# A nanobody against maltose O-acetyltransferase

The target is maltose O-acetyltransferase, an enzyme that transfers an acetyl group from acetyl-CoA to sugars. The site is a surface of loops that mixes hydrophobic and charged side chains and takes in both ends of the chain shown.

Target sequence: MIQPPFFCDYGYNIHAGPGVFMNFNCVILDVCPVYIGAGTMFGPAVQVLTATHPIDAAERARGPEYAKPIRIGRDCWIGGAAIIQPGVTIGDRCIVGAGAVVTKDVPDDTIVVGNPARPLVK

Starting nanobody (VHH), 124 residues: QVQLQESGGGLVQAGGSLRLSCAASEHISGIILLGWFRQAPGKEREFVAAIEGSGGSTYYADSVKGRFTISRDNAKRTQYLQMSSLKPEDTAVYYCAAWAAVEDSEYVRASRYWGQGTQVTVSS

This is the structural model for those sequences.
């Protein structure tokens, strides 16, 4: 279930399990496949970005675009305004804090916060 | 071990109302999201409603918007689903759920809790 508005490149590269909910203003750039496990919920304005450009200015000027699939596990809560970068795998039962920028894989049962997102410690 | 328990289900005629309650067996600190899901026979589990632990923002499936209201009472550690204008299509087992940040040694772990379910049957 997706609350409008919702934006994507193709739509057909988005593979969501049963019971997935996305709040409004979510963006999925599905240049590569995006997999979302059953029961995962997105807060508003979550961005799932399978594509990016190189950081190096000279390489970027030559125009390459890099895309890598994104995988998000079952029963996660992805907080509002979170950004998931290309190639990231998020495990099952994870929580991504609101506004987090996830640049690296997240193991099962982990809470990540911040930019760049890091596991929450006491 | 924390357990969630639903109550308030039952048989009701179309157009009627029910209030479901979901209580935790013990305090759950760090609640991020509370929600309700339902599953009809032969169907997949579907989202019904959710409420954030802070700020109180609520979310509803289109099929129940305007008819169902989710709320919580922090003092009683209970969340509620007020269902009005019930239809036969609302017949299902209703499950409550919670997402929480749980302290575990030096780390904070994500934890998800489900209730056992309560049957709601809406007769025509």
């Amino acid at each position: 279930m997706i609350q409008p508005p919702f934006f994507c490149d193709y739509g057909y590269n988005i593979h969501a399990g049963p019971g997935v909910f996305m709040n409004f203003n979510c963006v999925i750039l599905d240049v590569c496949p995006v997999y979302i496990g059953a029961g995962t919920m997105f807060g508003p304005a979550v961005q799932v970005l399978t594509a990016t450009h190189p950081i190096d200015a000279a390489e970027r000027a030559r125009g390459p675009e890099y895309a890598k699939p994104i995988r998000i596990g079952r029963d996660c809560w992805i907080g509002g305004a979170a950004i998931i970068q290309p190639g990231v795998t998020i495990g099952d039962r994870c929580i991504v804090g609101a506004g987090a920028v996830v640049t690296k894989d997240v193991p099962d049962d982990t809470i990540v916060v911040g930019n760049p997102a890091r596991p929450l410690v006491k | 071990q924390v357990q969630l328990q639903e109550s308030g289900g039952g048989l009701v005629q179309a157009g009627g109302s029910l209030r479901l309650s979901c209580a935790a067996s013990e305090h759950i600190s760090g609640i991020i999201l509370l929600g309700w899901f339902r599953q009809a026979p032969g169907k997949e589990r579907e989202f019904v409603a959710a409420i954030e632990g802070s700020g109180g923002s609520t979310y509803y499936a289109d099929s129940v918007k305007g008819r169902f209201t989710i709320s919580r009472d922090n003092a009683k550690r209970t969340q509620y689903l007020q269902m009005s204008s019930l239809k036969p299509e609302d017949t299902a087992v209703y499950y409550c759920a919670a997402w929480a940040a749980v302290e575990d040694s030096e780390y904070v772990r994500a934890s998800r809790y489900w209730g056992q379910g309560t049957q709601v049957t809406v007769s025509s």

Nothing here has been tested at the bench, and all structures and effects on binding are computed. Residues are numbered sequentially along each chain, not by an antibody scheme.

At the start, the binder's CDR3 runs along target L120 to K122 and reaches target D109 and I111. CDR1 meets target M41, W77 and I95, while CDR2 and the framework cover target F21 and the N-terminus. Every edit is in the binder. Each candidate is made from the running best and compared with it, beginning with the starting design.

## The CDR3 strand and the CDR1 patch

The first candidate alters the binder by Y107N+V108I+A110G, and its predicted grip on the target loosens. In the starting design, Y107 rests on target V121, V108 pairs its backbone with target L120, and A110 sits among target C94, I95, D109 and I111. The candidate has no reliable pose. Losing both a ring and a methyl group may cost packing, but the three edits cannot be separated.

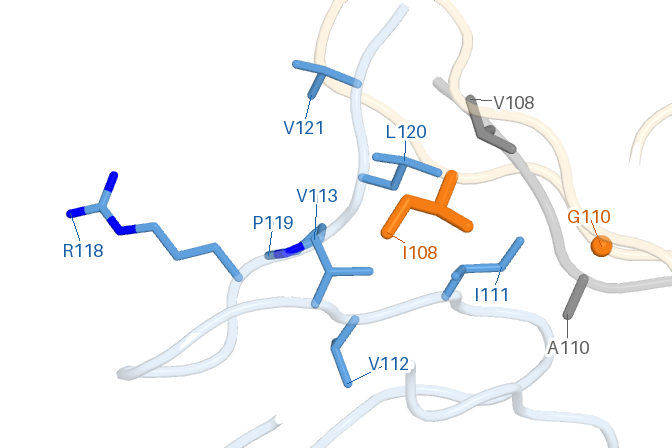
V108I and A110G, overlaid on the earlier pose near target I111, L120 and V121, with old side chains gray, new ones orange and target residues blue. Each close-up shows one of several predicted models, with close polar atoms joined by dashes; the discussion ignores those that don't recur across predictions.

As a result of V108Y, predicted affinity is gained. The tyrosine keeps valine's backbone hydrogen bond with target L120 and its packing on L120 and K122, and it also reaches V121. The broad ring probably covers more of this largely nonpolar stretch. This candidate becomes the running best.

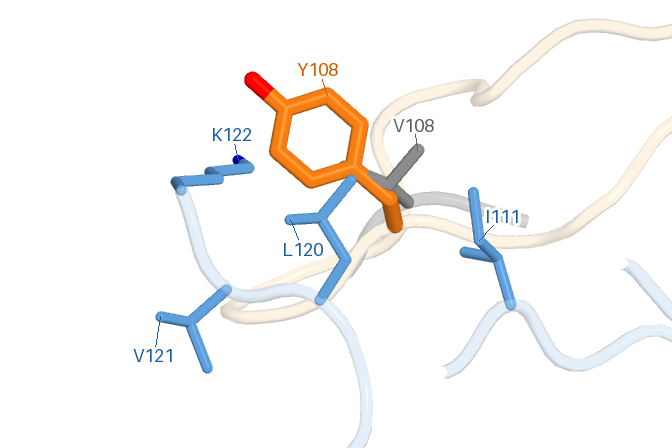
V108Y beside target I111, L120, V121 and K122.

The I32K+L33F+A110F substitutions greatly reduce predicted affinity. Binder I32 and L33 lie on target I95 and W77 beforehand, and the model cannot place the edited binder with confidence. A charge on a hydrophobic patch is a plausible cause, as is crowding by either new ring, particularly in the close quarters around binder A110.

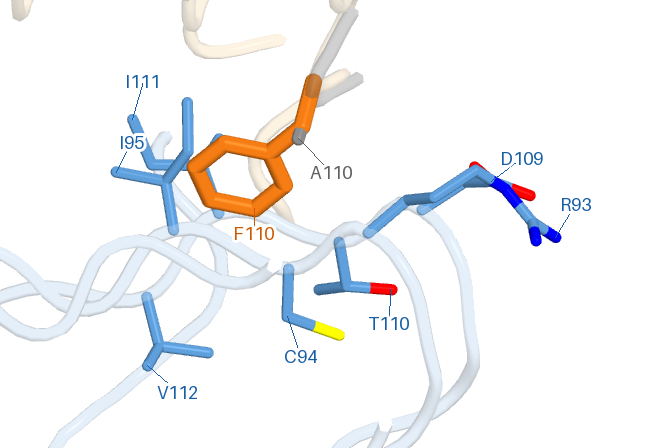
A110F, overlaid on the earlier pose among target C94, I95, D109 and I111.

## The CDR2 edge and neighbouring patches

Y59I leaves the modelled grip about as it was. The tyrosine touches target P44 and W77, whereas the isoleucine touches F21. Elsewhere, binder R45 gains a backbone hydrogen bond with target G19, and binder E46 meets target M1. One set of contacts seems to be traded for another of similar worth, and the edit is not kept.

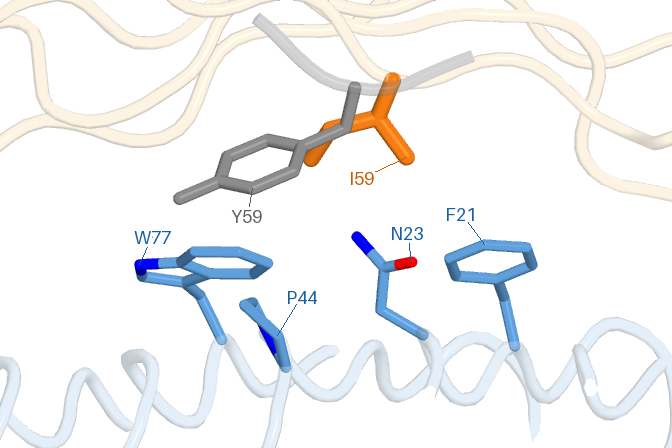
Y59I with target F21, N23, P44 and W77.

With Y59T+Y107W+Y108P, much of the predicted affinity is lost. No dependable pose replaces the one in which Y59 meets target P44 and W77, Y107 meets P119 and V121, and Y108 pairs with L120. Proline lacks a backbone NH and could break that pairing, though the other edits may contribute.

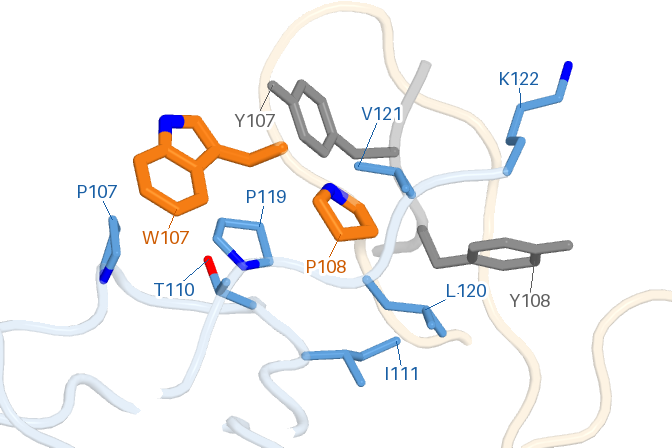
Y108P and Y107W near target P119, L120, V121 and K122.

The I32Y+L33T pair sharply reduces computed affinity. It replaces the aliphatic side chains that touch target I95 and W77, and the binder's position becomes uncertain. Tyrosine may be too large for the first spot, or threonine too short and polar for the second.

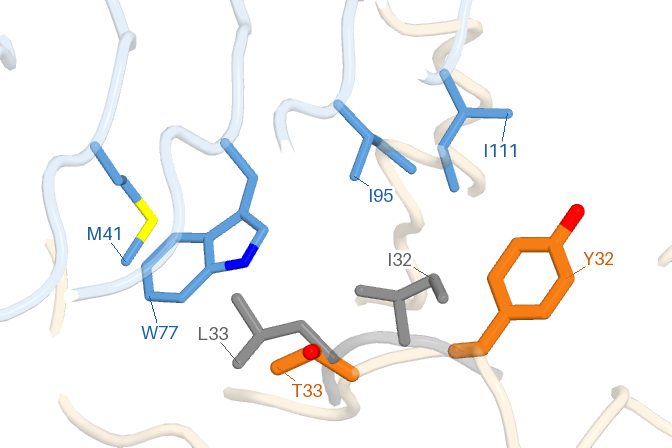
L33T and I32Y, overlaid on the earlier pose by target M41, W77 and I95.

## Polar side chains of CDR3

The binder is next altered by Y108D+R112D, and its predicted grip is loosened greatly. Y108 covers target L120 to K122, and R112 forms a salt bridge with target D75. The candidate finds no convincing pose, perhaps because one carboxylate lands on nonpolar surface and the other faces a like charge.

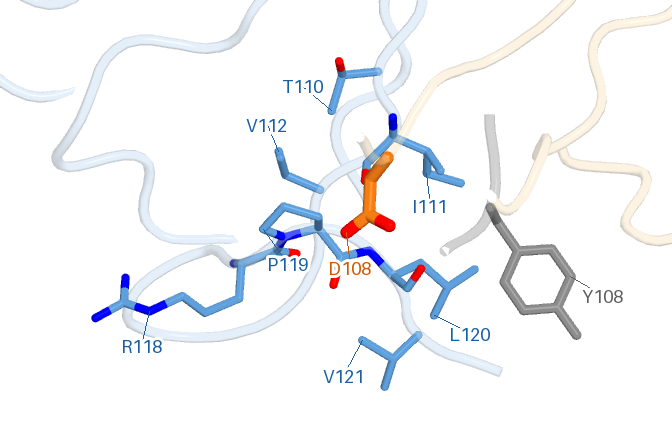
Y108D, overlaid on the earlier pose near target I111, P119, L120 and V121.

As a result of E103D+S105D+Y108V, predicted affinity falls. All three original residues engage target K122: E103 by a salt bridge, S105 by a backbone hydrogen bond and Y108 by packing. The new pose is too uncertain to read. Returning to valine undoes an earlier gain, which may explain some of the loss, and extra negative charge near the lysine does not appear to compensate.

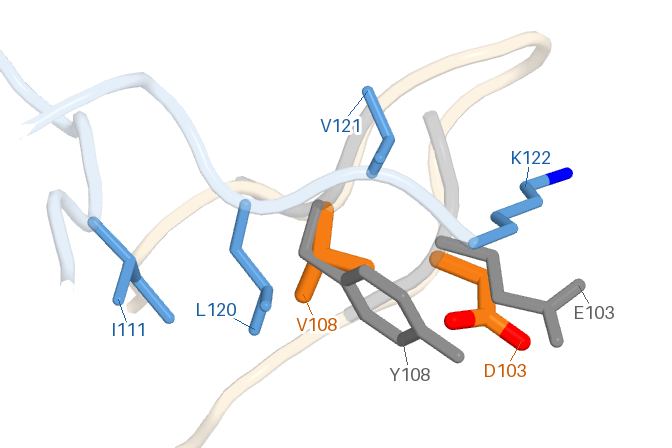
Y108V and E103D beside target L120, V121 and K122.

The I32V+R112V substitutions greatly enhance predicted affinity. V32 keeps the contact with target I95, while V112 gives up the salt bridge with target D75 and packs on R93. Binder W99 now packs on D75, binder E52 reaches target W77, and binder R45 bonds to the backbone of target G19. Smaller side chains may let the binder settle closer, and removing an arginine near target R93 may ease repulsion. Neither edit is tested alone, and both enter the running best.

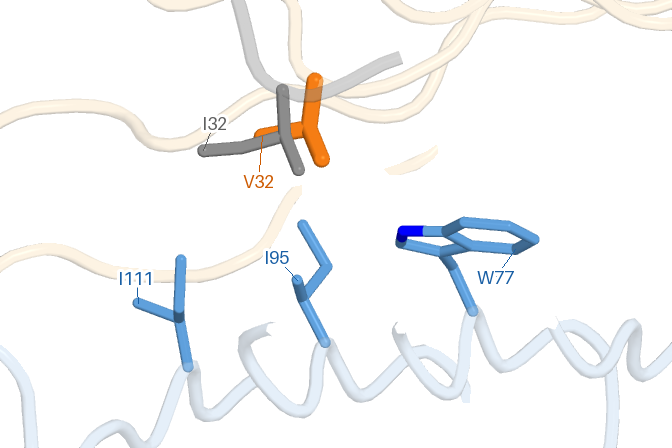
I32V with target W77, I95 and I111.

## Position 59 and the CDR3 strand

Y59F+Y107F removes two hydroxyl groups, and the expected grip stays much the same. Position 59 keeps target F21 and W77 but leaves N23 and P44. Position 107 keeps target V121 but leaves P119. The hydroxyls seem to add little, and the running best is unchanged.

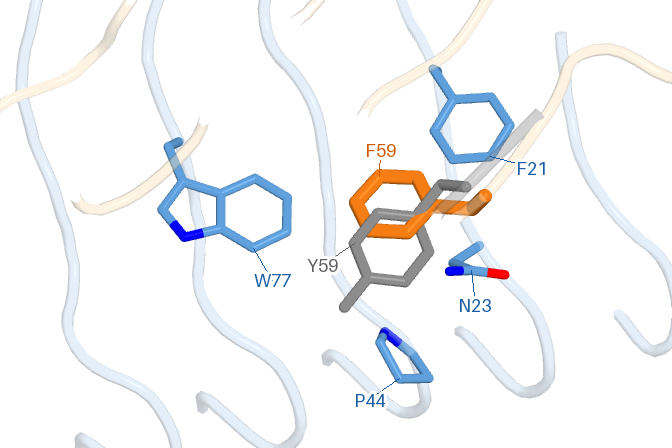
Y59F near target F21, N23, P44 and W77.

S105A+R109G brings a large loss of predicted affinity. In the running best, binder S105 makes a backbone hydrogen bond to target K122, and binder R109 lies against target D109. The candidate cannot be placed reliably. Glycine removes a side chain suited to that acidic neighbour and may make the loop too flexible, although the serine edit could also matter.

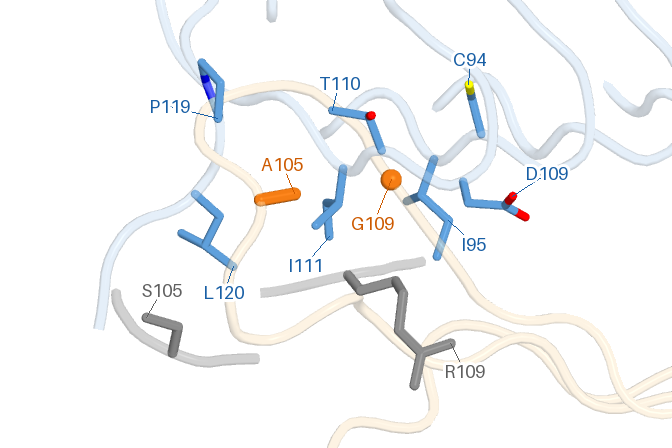
R109G and S105A, overlaid on the earlier pose near target D109, T110, I111 and L120.

The V32T+Y108S substitutions reduce modelled affinity. T32 still touches target I95. S108 keeps its backbone bond and packing with target L120 but no longer reaches V121 or K122. Binder E103 loses its salt bridge with K122, while binder D104 gains a backbone hydrogen bond to it. This suggests that backbone pairing cannot replace the ring's coverage, though the more polar T32 may share the cost.

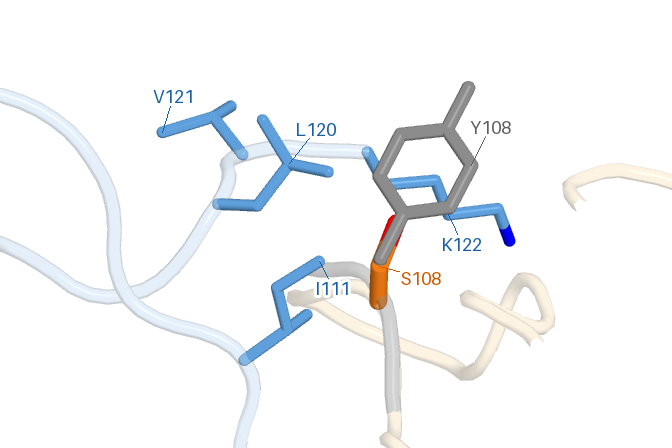
Y108S beside target I111, L120, V121 and K122.

Altered by Y59F alone, the binder keeps roughly the same predicted grip. The ring stays on target N23, P44 and W77 but leaves F21, and binder W99 stops packing on target D75. As with isoleucine, the contacts shift to little effect, so this edge appears tolerant. Tyrosine stays in the running best.

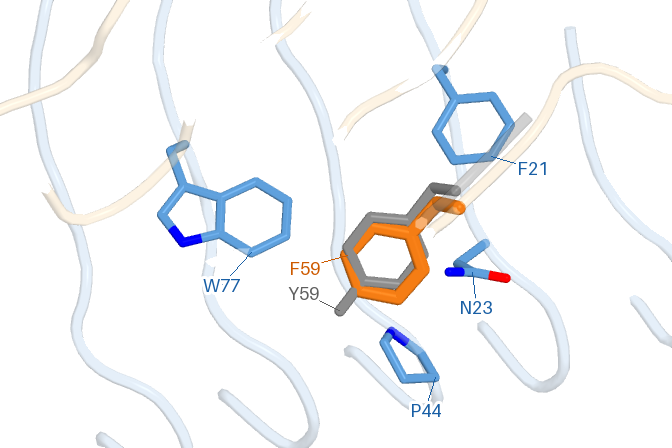
Y59F on its own, with target F21, N23, P44 and W77.

As a result of E106Q+A110I, predicted affinity drops steeply. Q106 retains the backbone bond with target K122. I110 keeps its backbone bond with target D109 and its packing on I95, D109 and I111, but loses C94 and T110. Farther off, binder E52 leaves target W77 and binder Y59 leaves F21 and N23. New contacts, from binder D62 to target Q3 and a salt bridge from binder R109 to target D109, do not make up the difference. Isoleucine may wedge the binder out of position, although the lost charge at 106 is not ruled out.

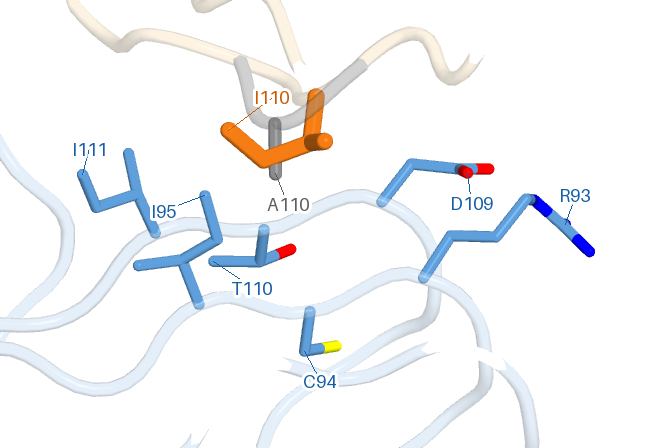
A110I among target C94, I95, D109, T110 and I111.

The Y107W+R109K+A110N substitutions strongly reduce computed affinity. The original residues cover target P119 and V121, target D109, and the hollow by C94 and I111, respectively. No trustworthy pose remains. Lysine preserves the charge, so the bulkier tryptophan or a polar asparagine in alanine's small space seems the likelier cause.

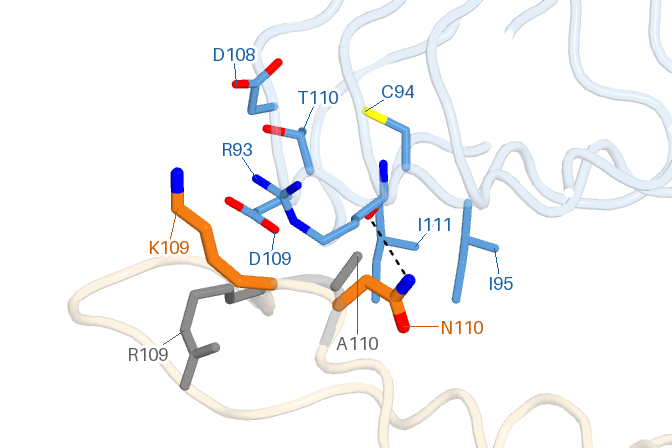
A110N and R109K near target C94, I95, D109 and I111.

## Around the target's M41 and W77

The binder is altered by S29P+L33I+G53W, and its modelled grip is tightened. I33 packs on target M41 and W77 just as leucine does, and positions 29 and 53 make no lasting target contact before or after. The contacts do not explain the gain, which might come from loop shape or stiffness. All three edits join the running best.

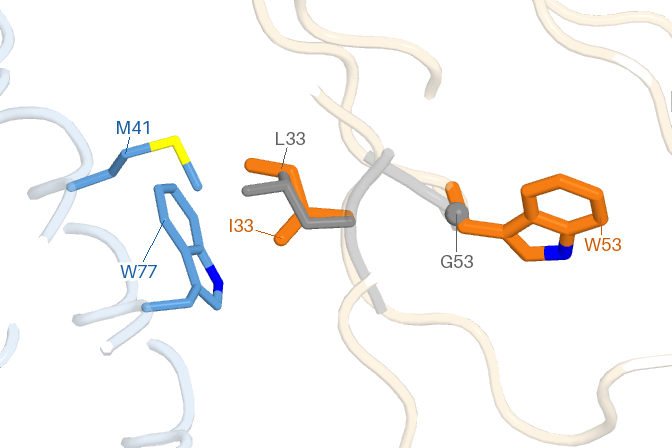
L33I and G53W with target M41 and W77.

With A101Y+E106D+A110R, a great deal of predicted affinity is lost. Beforehand, both alanines touch target I111, and E106 pairs its backbone with target K122. The model finds no settled arrangement for the candidate. Two large side chains in spaces occupied by methyl groups probably crowd the interface, though no single edit is isolated.

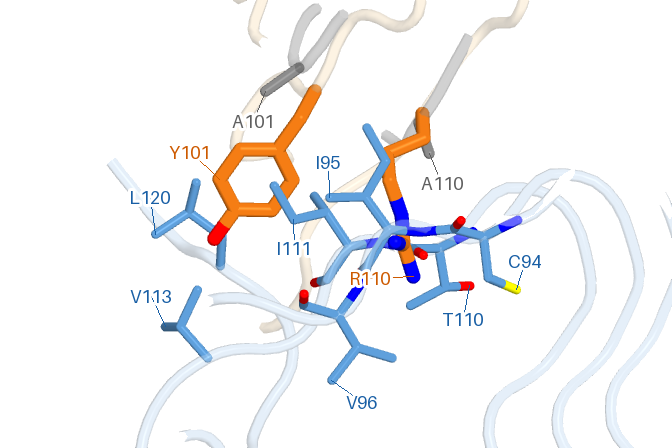
A110R and A101Y, overlaid on the earlier pose near target C94, I95, T110 and I111.

The W99F+V112G substitutions greatly reduce expected affinity. W99 spans target M41, D75, W77 and I95 and hydrogen bonds to the backbone of D75, while V112 rests on target R93. The candidate's pose is unresolved. Phenylalanine is smaller and lacks the indole NH, and glycine has no side chain to pack, so either edit could be responsible.

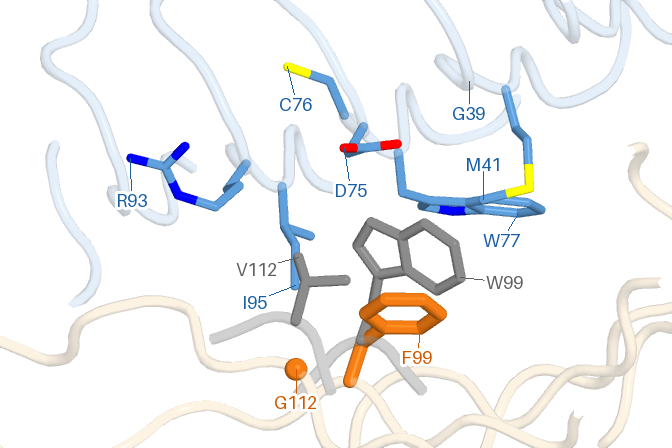
W99F and V112G near target M41, D75, W77, R93 and I95.

## The whole interface

The best design overall carries S29P+I32V+L33I+G53W+V108Y+R112V. Its interface is modelled with confidence, and it is predicted to bind far better than the start.

Final sequence: QVQLQESGGGLVQAGGSLRLSCAASEHIPGIVILGWFRQAPGKEREFVAAIEWSGGSTYYADSVKGRFTISRDNAKRTQYLQMSSLKPEDTAVYYCAAWAAVEDSEYYRASVYWGQGTQVTVSS

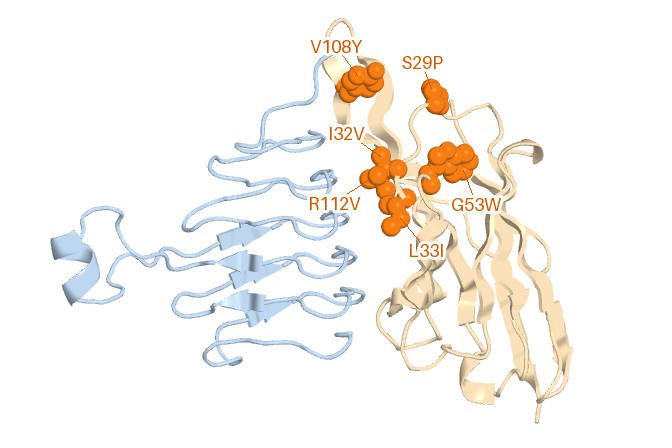
The final complex, with the target pale blue, the binder pale orange and side chains that differ from the start as orange spheres.

The predictions favor a CDR3 that pairs its backbone with target D109, L120 and K122. Tyrosine at binder 108, covering target L120 to K122, is the only gain traced to a single edit. Alanine appears to suit binder 110: every candidate replacing it fares worse, though always alongside other edits. On the patch formed by target M41, W77 and I95, the predictions favor tryptophan at binder 99 and compact aliphatic residues at 32 and 33. Valine at binder 112, against target R93, is part of the largest gain despite the salt bridge it replaces.

Binder 59 accepts tyrosine, phenylalanine or isoleucine with little predicted difference. The framework contacts of binder F37, R45 and F47 persist from start to finish but are never edited. The changes to avoid, judging mostly from combined edits, are bulk at binder 101 and 110, charged or large residues at 32, small polar residues or proline at 108, and glycine at 109, 110 or 112.